# Single side chains at the modelled interface between an antibody and a bacterial Ig-like domain

## Which surface of the target does the antibody cover?

The antibody covers a mixed patch of strands and loops, part greasy and part charged. The target is a HYDIN/VesB/CFA65-like Ig-like domain-containing protein from Bacteriovoracaceae, and the sequence shown may be one domain of it. All structures and outcomes here are computed, not measured: each effect on binding is judged from a predicted complex and how favorable its interface looks. Whether any of these designs really binds is unknown.

Target: MKKLLLACSLLLSLPVFAKTNVQGNIELSSEKGVERHYYHFGVQRVHSYSSIAYRVTNTGTTPLNMIRATIGGTNYGASTNCRTLQPGERCSFRIDYRPFFEGYHTGRFTLSFDQDSHIVVDVSGQAVR

Starting antibody, heavy and light variable domains: VH: QVQLVQSGAEVKKPGASVKVSCKASGYTFTRHIMHWVRQAPGQGLEWIGKIIPYDDETHFNQKFEDRATLTVDRSTSTVYMELSSLRSEDTAVYYCAKASFLYLDYWGQGTTVTVSS VL: DIQMTQSPSSLSASVGDRVTITCRTSGNINKRLAWYQQKPGKAPKLLIYNASMLRDAVPSRFSGSGSGTDYTLTISSLQPEDFATYYCQHDTYTTMTFGGGTKVEIK

A model of the two together, with the target as the first chain:
């Protein structure tokens, strides 16, 4: 059972959530500019693997065509099945964190569609040995 | 702009060693893993190993583990690959390649190493 | 270690054809796969990373797909400049592996 972090006090002793995929929904249309999101992967061991995923829904009335997707930050990867989104269609993307060395690490995922519609996810993580 | 510039071609006899350099520019050298990959004439790509310039951690293809050495000079942003006890089978083009995440997004121009008697 | 079986080893096709190259892995790699193009005498170039992410400046006729142990590179309409050898690649963090390559020849 997952409430938005409302049950956080019951789950505070479970660091496993730092490595569990957290799924959110992003609604996109030609009338929106930039959808900006943030995610902190928490404290992770060097060489560990953590992922998050987002669902994207075209809530507008025109097709959205993906122009490009990029991932920045050496410790971060991403994958997506987003291409053309007809009205009401969904796609998804995933951001992976695998720290190769200790320290504080930032990254940015950008997913751009035509009609000046964009999604930006800024991510961070702290790696320890 | 990212650039990897390798040292020039080498001709060696069997039993010798070769040391190839790879000078990096256009990115933060210590924040990206450097890999070495070789390609024998008419053959596919063969991974040799990698070095993490941040802390000198290395990993090698088991085939090369006892003959290959990777080092860095952080002051010049240069990686060195040394392969010892050369055999004719080591004749190949040797590439350095910069990683982003798990993938090799920029490659050096290649260094031809010829091992012949 | 993950074994990478790439097929076919070579193929010939005409300009405009749809070309599909496959890479099969010995274990689930969860889309951590890249595709490279190499032309004679040149270093390889990264085309696709994380199975489906197209690198900047790579033509949109190239696409990648797959999950688990089965991955494909597709060229939707082959062009004369697509003559090259293509490689898949995976990295387990301690070991990087390339597929055997697929040579694409234009008829």
């Amino acid at each position: 059972m997952k409430k938005l972090l409302l049950a956080c006090s019951l789950l505070l002793s479970l660091p496993v959530f730092a490595k569990t995929n957290v799924q959110g929904n992003i609604e996109l249309s030609s009338e929106k500019g930039v959808e900006r999101h943030y995610y902190h992967f928490g404290v992770q061991r060097v060489h560990s693997y953590s992922s998050i995923a987002y669902r994207v829904t075209n809530t507008g009335t025109t097709p959205l065509n993906m122009i490009r997707a990029t991932i920045g930050g050496t410790n971060y990867g991403a994958s997506t099945n987003c291409r053309t989104l007809q009205p009401g269609e969904r796609c998804s993307f995933r951001i992976d964190y695998r720290p190769f060395f200790e320290g504080y690490h930032t990254g940015r995922f950008t997913l751009s569609f035509d009609q000046d519609s964009h999604i930006v996810v800024d991510v961070s993580g702290q790696a320890v040995r | 702009q990212v650039q990897l510039v390798q040292s020039g071609a080498e001709v060696k006899k069997p039993g010798a060693s070769v040391k190839v350099s790879c000078k990096a520019s256009g990115y933060t050298f210590t924040r990206h893993i450097m890999h070495w990959v070789r390609q024998a004439p008419g053959q596919g790509l063969e991974w040799i190993g990698k070095i993490i310039p941040y802390d000198d951690e290395t990993h090698f293809n088991q085939k090369f583990e006892d003959r290959a050495t990777l080092t860095v000079d952080r002051s010049t942003s240069t990686v060195y690959m040394e392969l010892s006890s050369l055999r004719s089978e080591d004749t190949a083009v040797y590439y350095c390649a910069k990683a982003s995440f798990l993938y090799l997004d920029y490659w050096g121009q290649g260094t031809t190493v010829t091992v012949s008697s | 270690d993950i074994q990478m079986t790439q097929s076919p080893s070579s193929l010939s096709a005409s300009v405009g054809d749809r070309v599909t190259i496959t890479c099969r892995t010995s274990g689930n790699i969860n889309k951590r796969l890249a595709w490279y193009q190499q032309k004679p005498g040149k270093a390889p170039k990264l085309l696709i990373y994380n199975a489906s992410m197209l690198r900047d400046a790579v033509p949109s006729r190239f696409s990648g797909s797959g999950s688990g142990t089965d991955y494909t590179l597709t060229i939707s309409s082959l062009q004369p400049e697509d003559f090259a050898t293509y490689y898949c690649q995976h990295d387990t963090y301690t070991t990087m592996t390339f597929g055997g390559g697929t040579k694409v020849e234009i008829k």

Numbering runs sequentially along each chain. On the target, F100 and F101 form a greasy loop, while R68, R94, R98 and R129 bring positive charge and D96 brings negative charge. In the starting model, heavy F101 reaches N75, Y76, G77, R98 and F100 of the target. Heavy D55 forms a salt bridge with target R129, and light D56 forms one with target R68. Light M53 lies against target A69, A78 and S79.

## Heavy R31Y

What happens when the arginine at heavy position 31, in CDR-H1, becomes tyrosine? In the starting design, the first best design so far, R31 rests against target F101. The substitution trades a long, charged side chain for an aromatic one.

Prediction: the candidate comes out behind, so the starting design stays in place. The model does not settle on a trustworthy placement for Y31, so its new contacts are unknown. An aromatic residue beside a phenylalanine sounds reasonable, and nothing in the contacts explains why it falls short.

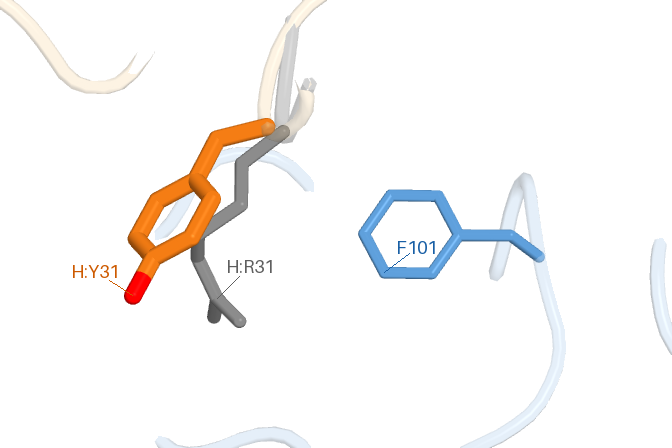
Heavy R31Y laid onto the earlier design's pose, with the old side chain in gray, the new one in orange and target F101 in blue. Each close-up shows one of several predicted models, with close polar atoms joined by dashes; the text counts only contacts that most of the models share.

## Heavy Y54N

Can a small polar residue stand in for the tyrosine at heavy position 54? Y54 sits in CDR-H2, where its ring lies against target F101. Asparagine is shorter and has no ring.

Prediction: the substitution is harmful, and the best design so far does not change. No reliable position emerges for N54. A likely reason is that asparagine cannot replace the aromatic surface that tyrosine offers to F101.

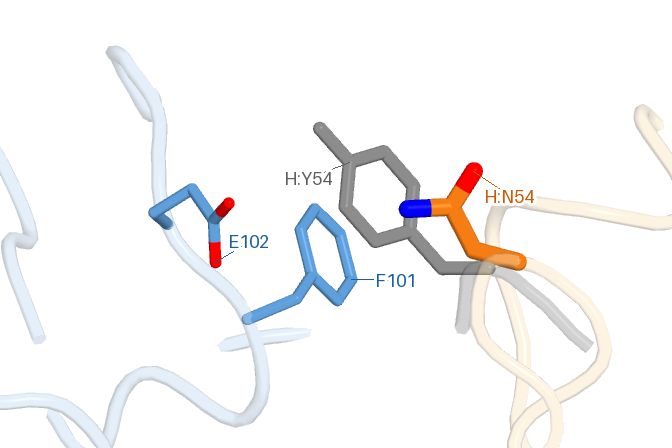
Heavy Y54N laid onto the earlier design's pose, with target F101 and E102.

## Light K31R

Does it matter which positively charged residue occupies light position 31? K31, in CDR-L1, makes only slight contact with target S79 and R94. Arginine keeps the charge but has a larger end group with more ways to hydrogen-bond.

Prediction: harmless, with the candidate about level with the best design so far, which is kept. R31 now rests against S79 and hydrogen-bonds to it and to the backbone of T80, while the backbone of light N50 also bonds to S79. On the heavy chain, however, H32 loses its hydrogen bond to T74, and F101 loses both its backbone-to-backbone bond with T74 and its contact with target F100. Gains on one side may be offsetting losses on the other.

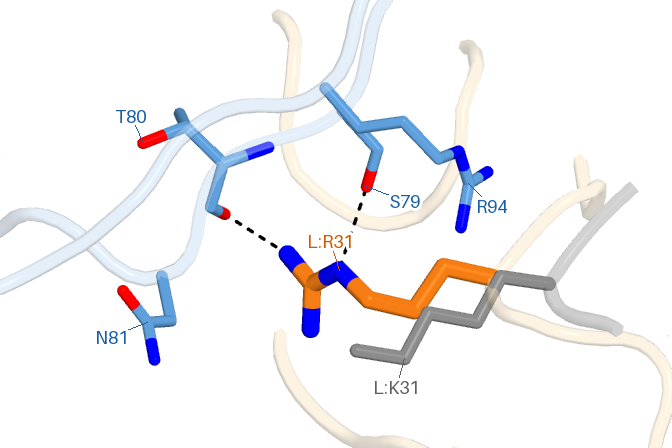
Light K31R with target S79, T80, N81 and R94.

## Heavy Y54V

What if heavy position 54 stays greasy but loses its ring? Y54 is still in place, lying against target F101. Valine is hydrophobic, but much smaller than tyrosine.

Prediction: this candidate is expected to be a weaker binder than the best design so far, which remains unchanged. V54 has no dependable modelled position. Since asparagine also falls behind here, the shared loss of a large aromatic side chain is a plausible cause.

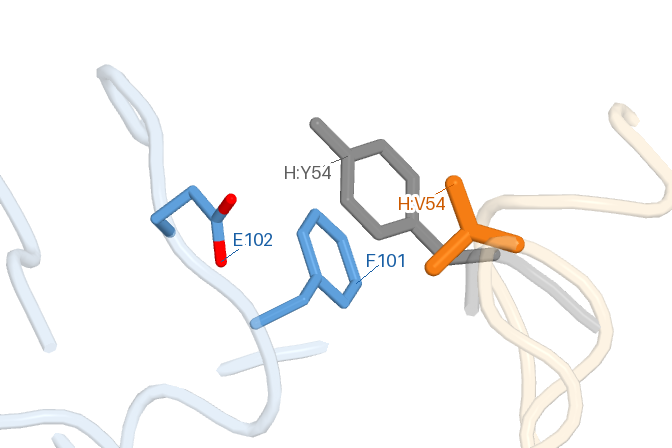
Heavy Y54V laid onto the earlier design's pose, with target F101 and E102.

## Heavy R31E

What does reversing the charge at heavy position 31 do? R31 still rests against target F101 from CDR-H1. Glutamate is shorter and negative where arginine is positive.

Prediction: the substitution is helpful, and R31E is carried forward in the new best design so far. E31 touches the same target residue, F101, as arginine did. The listed contacts therefore don't explain the gain.

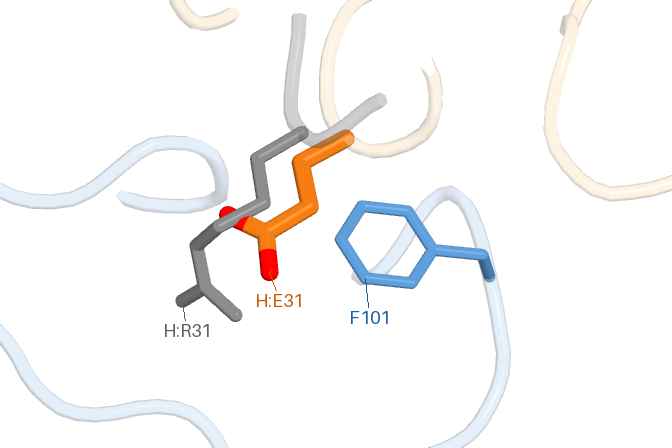
Heavy R31E with target F101.

## Heavy F101Y

How much difference can one hydroxyl group make at heavy position 101? F101, in CDR-H3, lies against target N75, Y76, G77, D96, R98 and F100, and its backbone bonds with that of T74. Tyrosine keeps the ring and adds a polar group at its tip.

Prediction: strongly harmful; the candidate falls far behind and is set aside. The model gives no dependable placement for Y101. The added hydroxyl may be a poor fit, in size or polarity, for a side chain so closely surrounded.

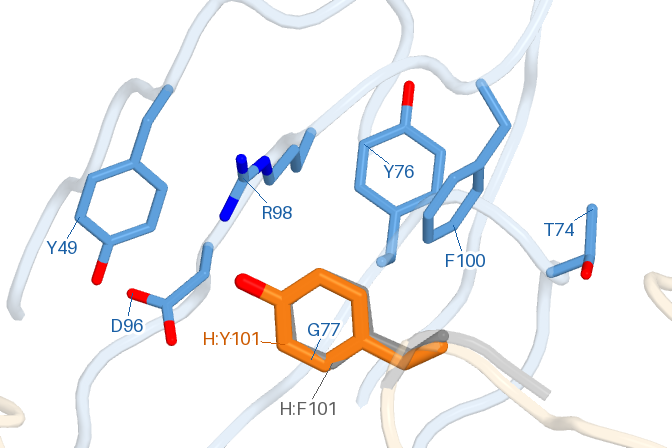
Heavy F101Y with target Y49, T74, Y76, G77, D96, R98 and F100.

## Light R32K

Is lysine an adequate replacement for arginine at light position 32? R32, in CDR-L1, hydrogen-bonds to target Y49 and lies against it, but also sits near the like charge of target R94. Lysine is positive too, with a slimmer end.

Prediction: the candidate is expected to be a much weaker binder, so R32 stays in the best design so far. K32 lacks a trustworthy modelled position. Lysine probably keeps the unfavorable charge near R94 while giving up arginine's broad, flat end group.

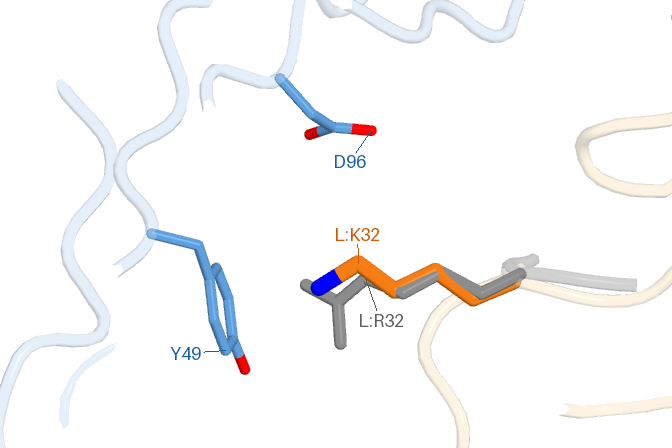
Light R32K with target Y49 and D96.

## Heavy F101A

What remains if the ring at heavy position 101 is removed altogether? F101 still reaches N75, Y76, G77, D96, R98 and F100 on the target, with its backbone bonded to that of T74. Alanine keeps the backbone but almost none of the side chain.

Prediction: the candidate comes out far behind, and F101 is retained. A101 cannot be placed with any assurance. Losing so much greasy surface is the likely reason.

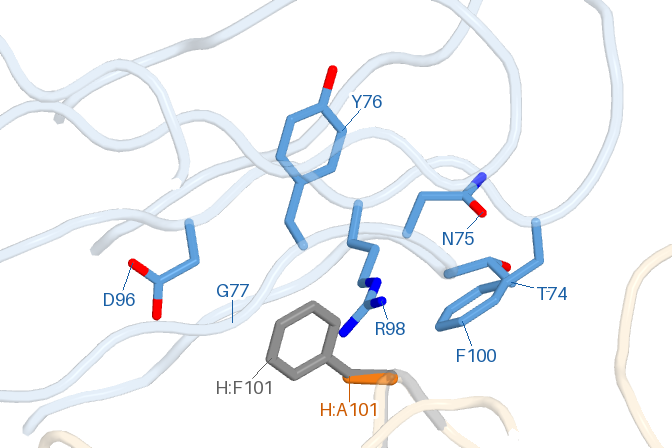
Heavy F101A laid onto the earlier design's pose, with target T74, N75, Y76, G77, D96, R98 and F100.

## Light M53P

Can proline fill the place of methionine at light position 53? M53, in CDR-L2, lies against target A69, T70, A78 and S79. Proline is also nonpolar, but compact and rigid.

Prediction: very harmful, and the best design so far keeps M53. Where P53 would sit remains uncertain. Proline is probably too short and stiff to cover what the long, flexible methionine covers.

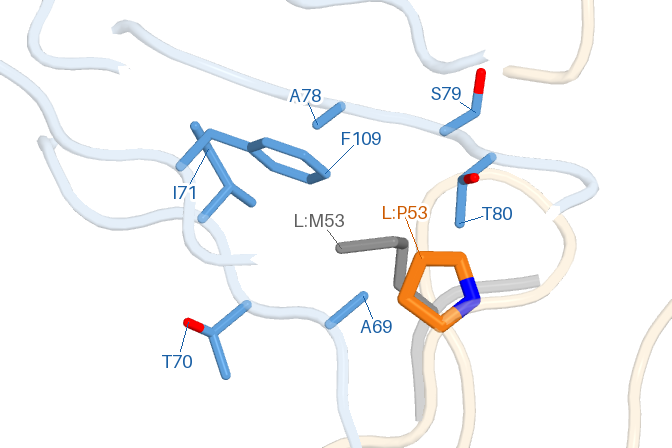
Light M53P laid onto the earlier design's pose, with target A69, T70, I71, A78, S79, T80 and F109.

## Light M53F

What does an aromatic ring do at light position 53? M53 is still there, against target A69, T70, A78 and S79. Phenylalanine is bulkier than methionine and equally free of charge.

Prediction: the candidate comes out ahead, and M53F joins R31E in the new best design so far. F53 keeps all four contacts and adds I71 and F109. Elsewhere, light K31 gains a hydrogen bond to the backbone of T80, while light S52 loses its own bond there and light N50 no longer rests against S79. The wider greasy contact probably outweighs those losses.

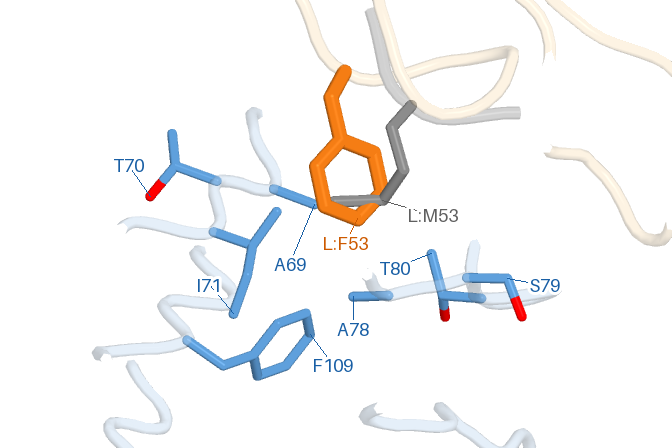
Light M53F with target A69, T70, I71, A78, S79, T80 and F109.

## Heavy S100L

Is there anything to gain from a larger, greasy residue at heavy position 100? S100, in CDR-H3, only grazes target T74. Leucine reaches further and is hydrophobic.

Prediction: harmless, with no clear difference from the best design so far, which is kept. L100 merely brushes I71 instead of T74. With so little contact before or after, a small effect is unsurprising.

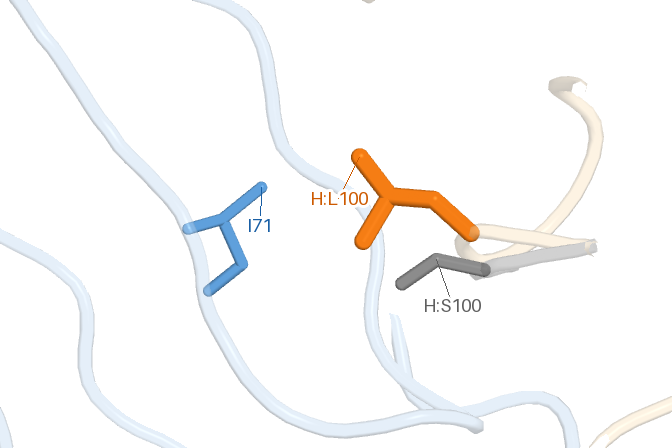
Heavy S100L with target I71.

## Light L54F

Does light position 54, next to F53, also accept a phenylalanine? L54, in CDR-L2, hydrogen-bonds to target R68 through its backbone. The substitution changes the side chain, not the group making that bond.

Prediction: the candidate is expected to be a far weaker binder, and L54 stays. The backbone bond to R68 survives, and light Y49 even gains a hydrogen bond to the backbone of I71. The contacts give no reason for so large a drop.

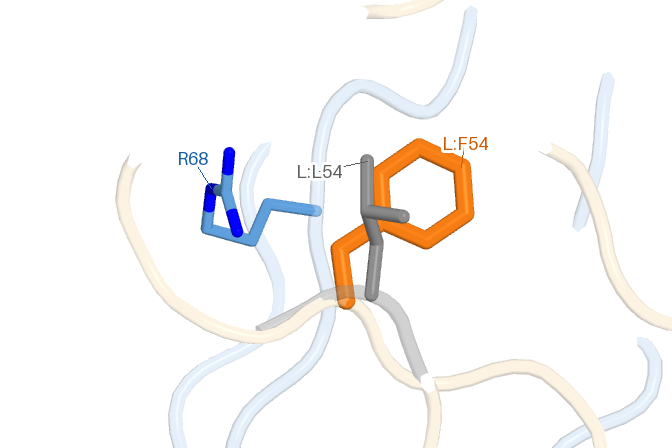
Light L54F, the old binder laid onto the new pose, with target R68.

## Light R32W

What if light position 32 gives up its charge for a large aromatic ring? R32 hydrogen-bonds to target Y49, lies against it and forms a salt bridge with target D96, yet sits near the like-charged R94. Tryptophan is neutral, broad and flat.

Prediction: helpful, and R32W is carried forward with R31E and M53F in the new best design so far. W32 rests against Y49, D96 and R98 and hydrogen-bonds to D96, while light N30 gains a hydrogen bond to Y49. A likely reason is that the broad ring adds contact while the positive charge near R94 disappears.

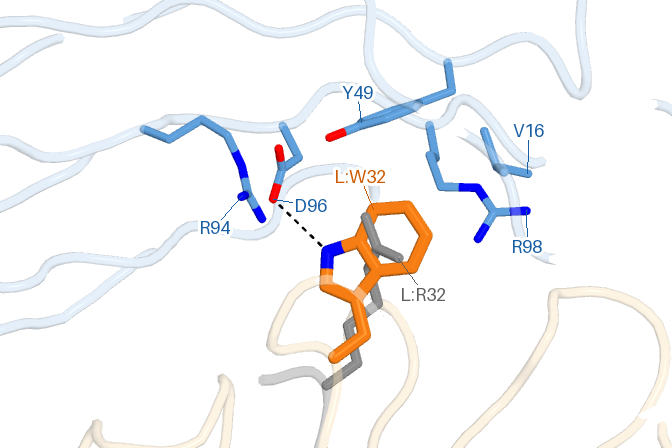
Light R32W with target V16, Y49, R94, D96 and R98.

## Light T92Q

Can a longer polar side chain find a partner from light position 92? T92, in CDR-L3, has only marginal contact with target R98. Glutamine extends further and can hydrogen-bond.

Prediction: harmless, about even with the best design so far, which therefore stands. Q92 still has only marginal contact with R98. The extra length seems to find nothing new to hold.

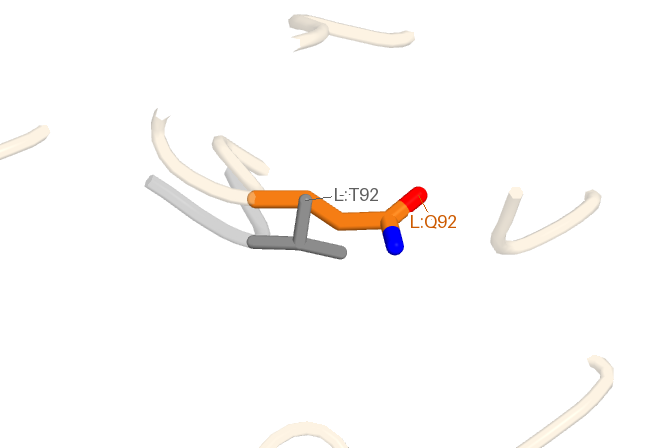
Light T92Q, with no target residue close enough to be drawn.

## Which design leads overall?

The overall best carries heavy R31E and light M53F/R32W. It is predicted to be a far stronger binder than the starting design, and its modelled interface is confident.

Final antibody: VH: QVQLVQSGAEVKKPGASVKVSCKASGYTFTEHIMHWVRQAPGQGLEWIGKIIPYDDETHFNQKFEDRATLTVDRSTSTVYMELSSLRSEDTAVYYCAKASFLYLDYWGQGTTVTVSS VL: DIQMTQSPSSLSASVGDRVTITCRTSGNINKWLAWYQQKPGKAPKLLIYNASFLRDAVPSRFSGSGSGTDYTLTISSLQPEDFATYYCQHDTYTTMTFGGGTKVEIK

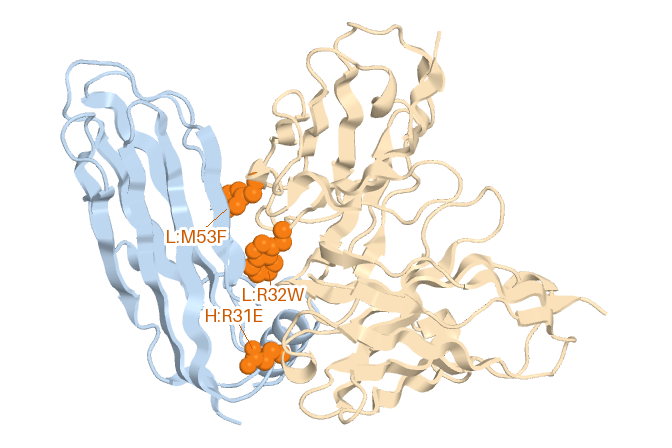
The whole final complex, with the target in pale blue, the binder in pale orange and the side chains that differ from the start as orange spheres.

## What does this target want from a binder?

The predictions favor large aromatic side chains at several positions. Heavy 101 wants phenylalanine itself: tyrosine and alanine both fall far behind. Heavy 54 favors tyrosine over asparagine or valine, next to target F101. Light 53 favors phenylalanine over methionine, against A69, T70, I71, A78, S79 and F109, and proline is best avoided. Light 32 favors tryptophan over arginine, with lysine far worse, near Y49, R94, D96 and R98.

Aromatic residues are not welcome everywhere. Heavy 31 favors glutamate over arginine, while tyrosine does worse than arginine, and light 54 favors leucine over phenylalanine. The contacts explain neither preference, so both are observations rather than rules.

Heavy 100, light 31 and light 92 tolerate the one substitution tried at each, so they offer freedom but no predicted gain so far. The salt bridges from heavy D55 to R129 and light D56 to R68 persist in the final model. Neither was tested by substitution, but keeping acidic residues opposite those arginines is sensible chemistry.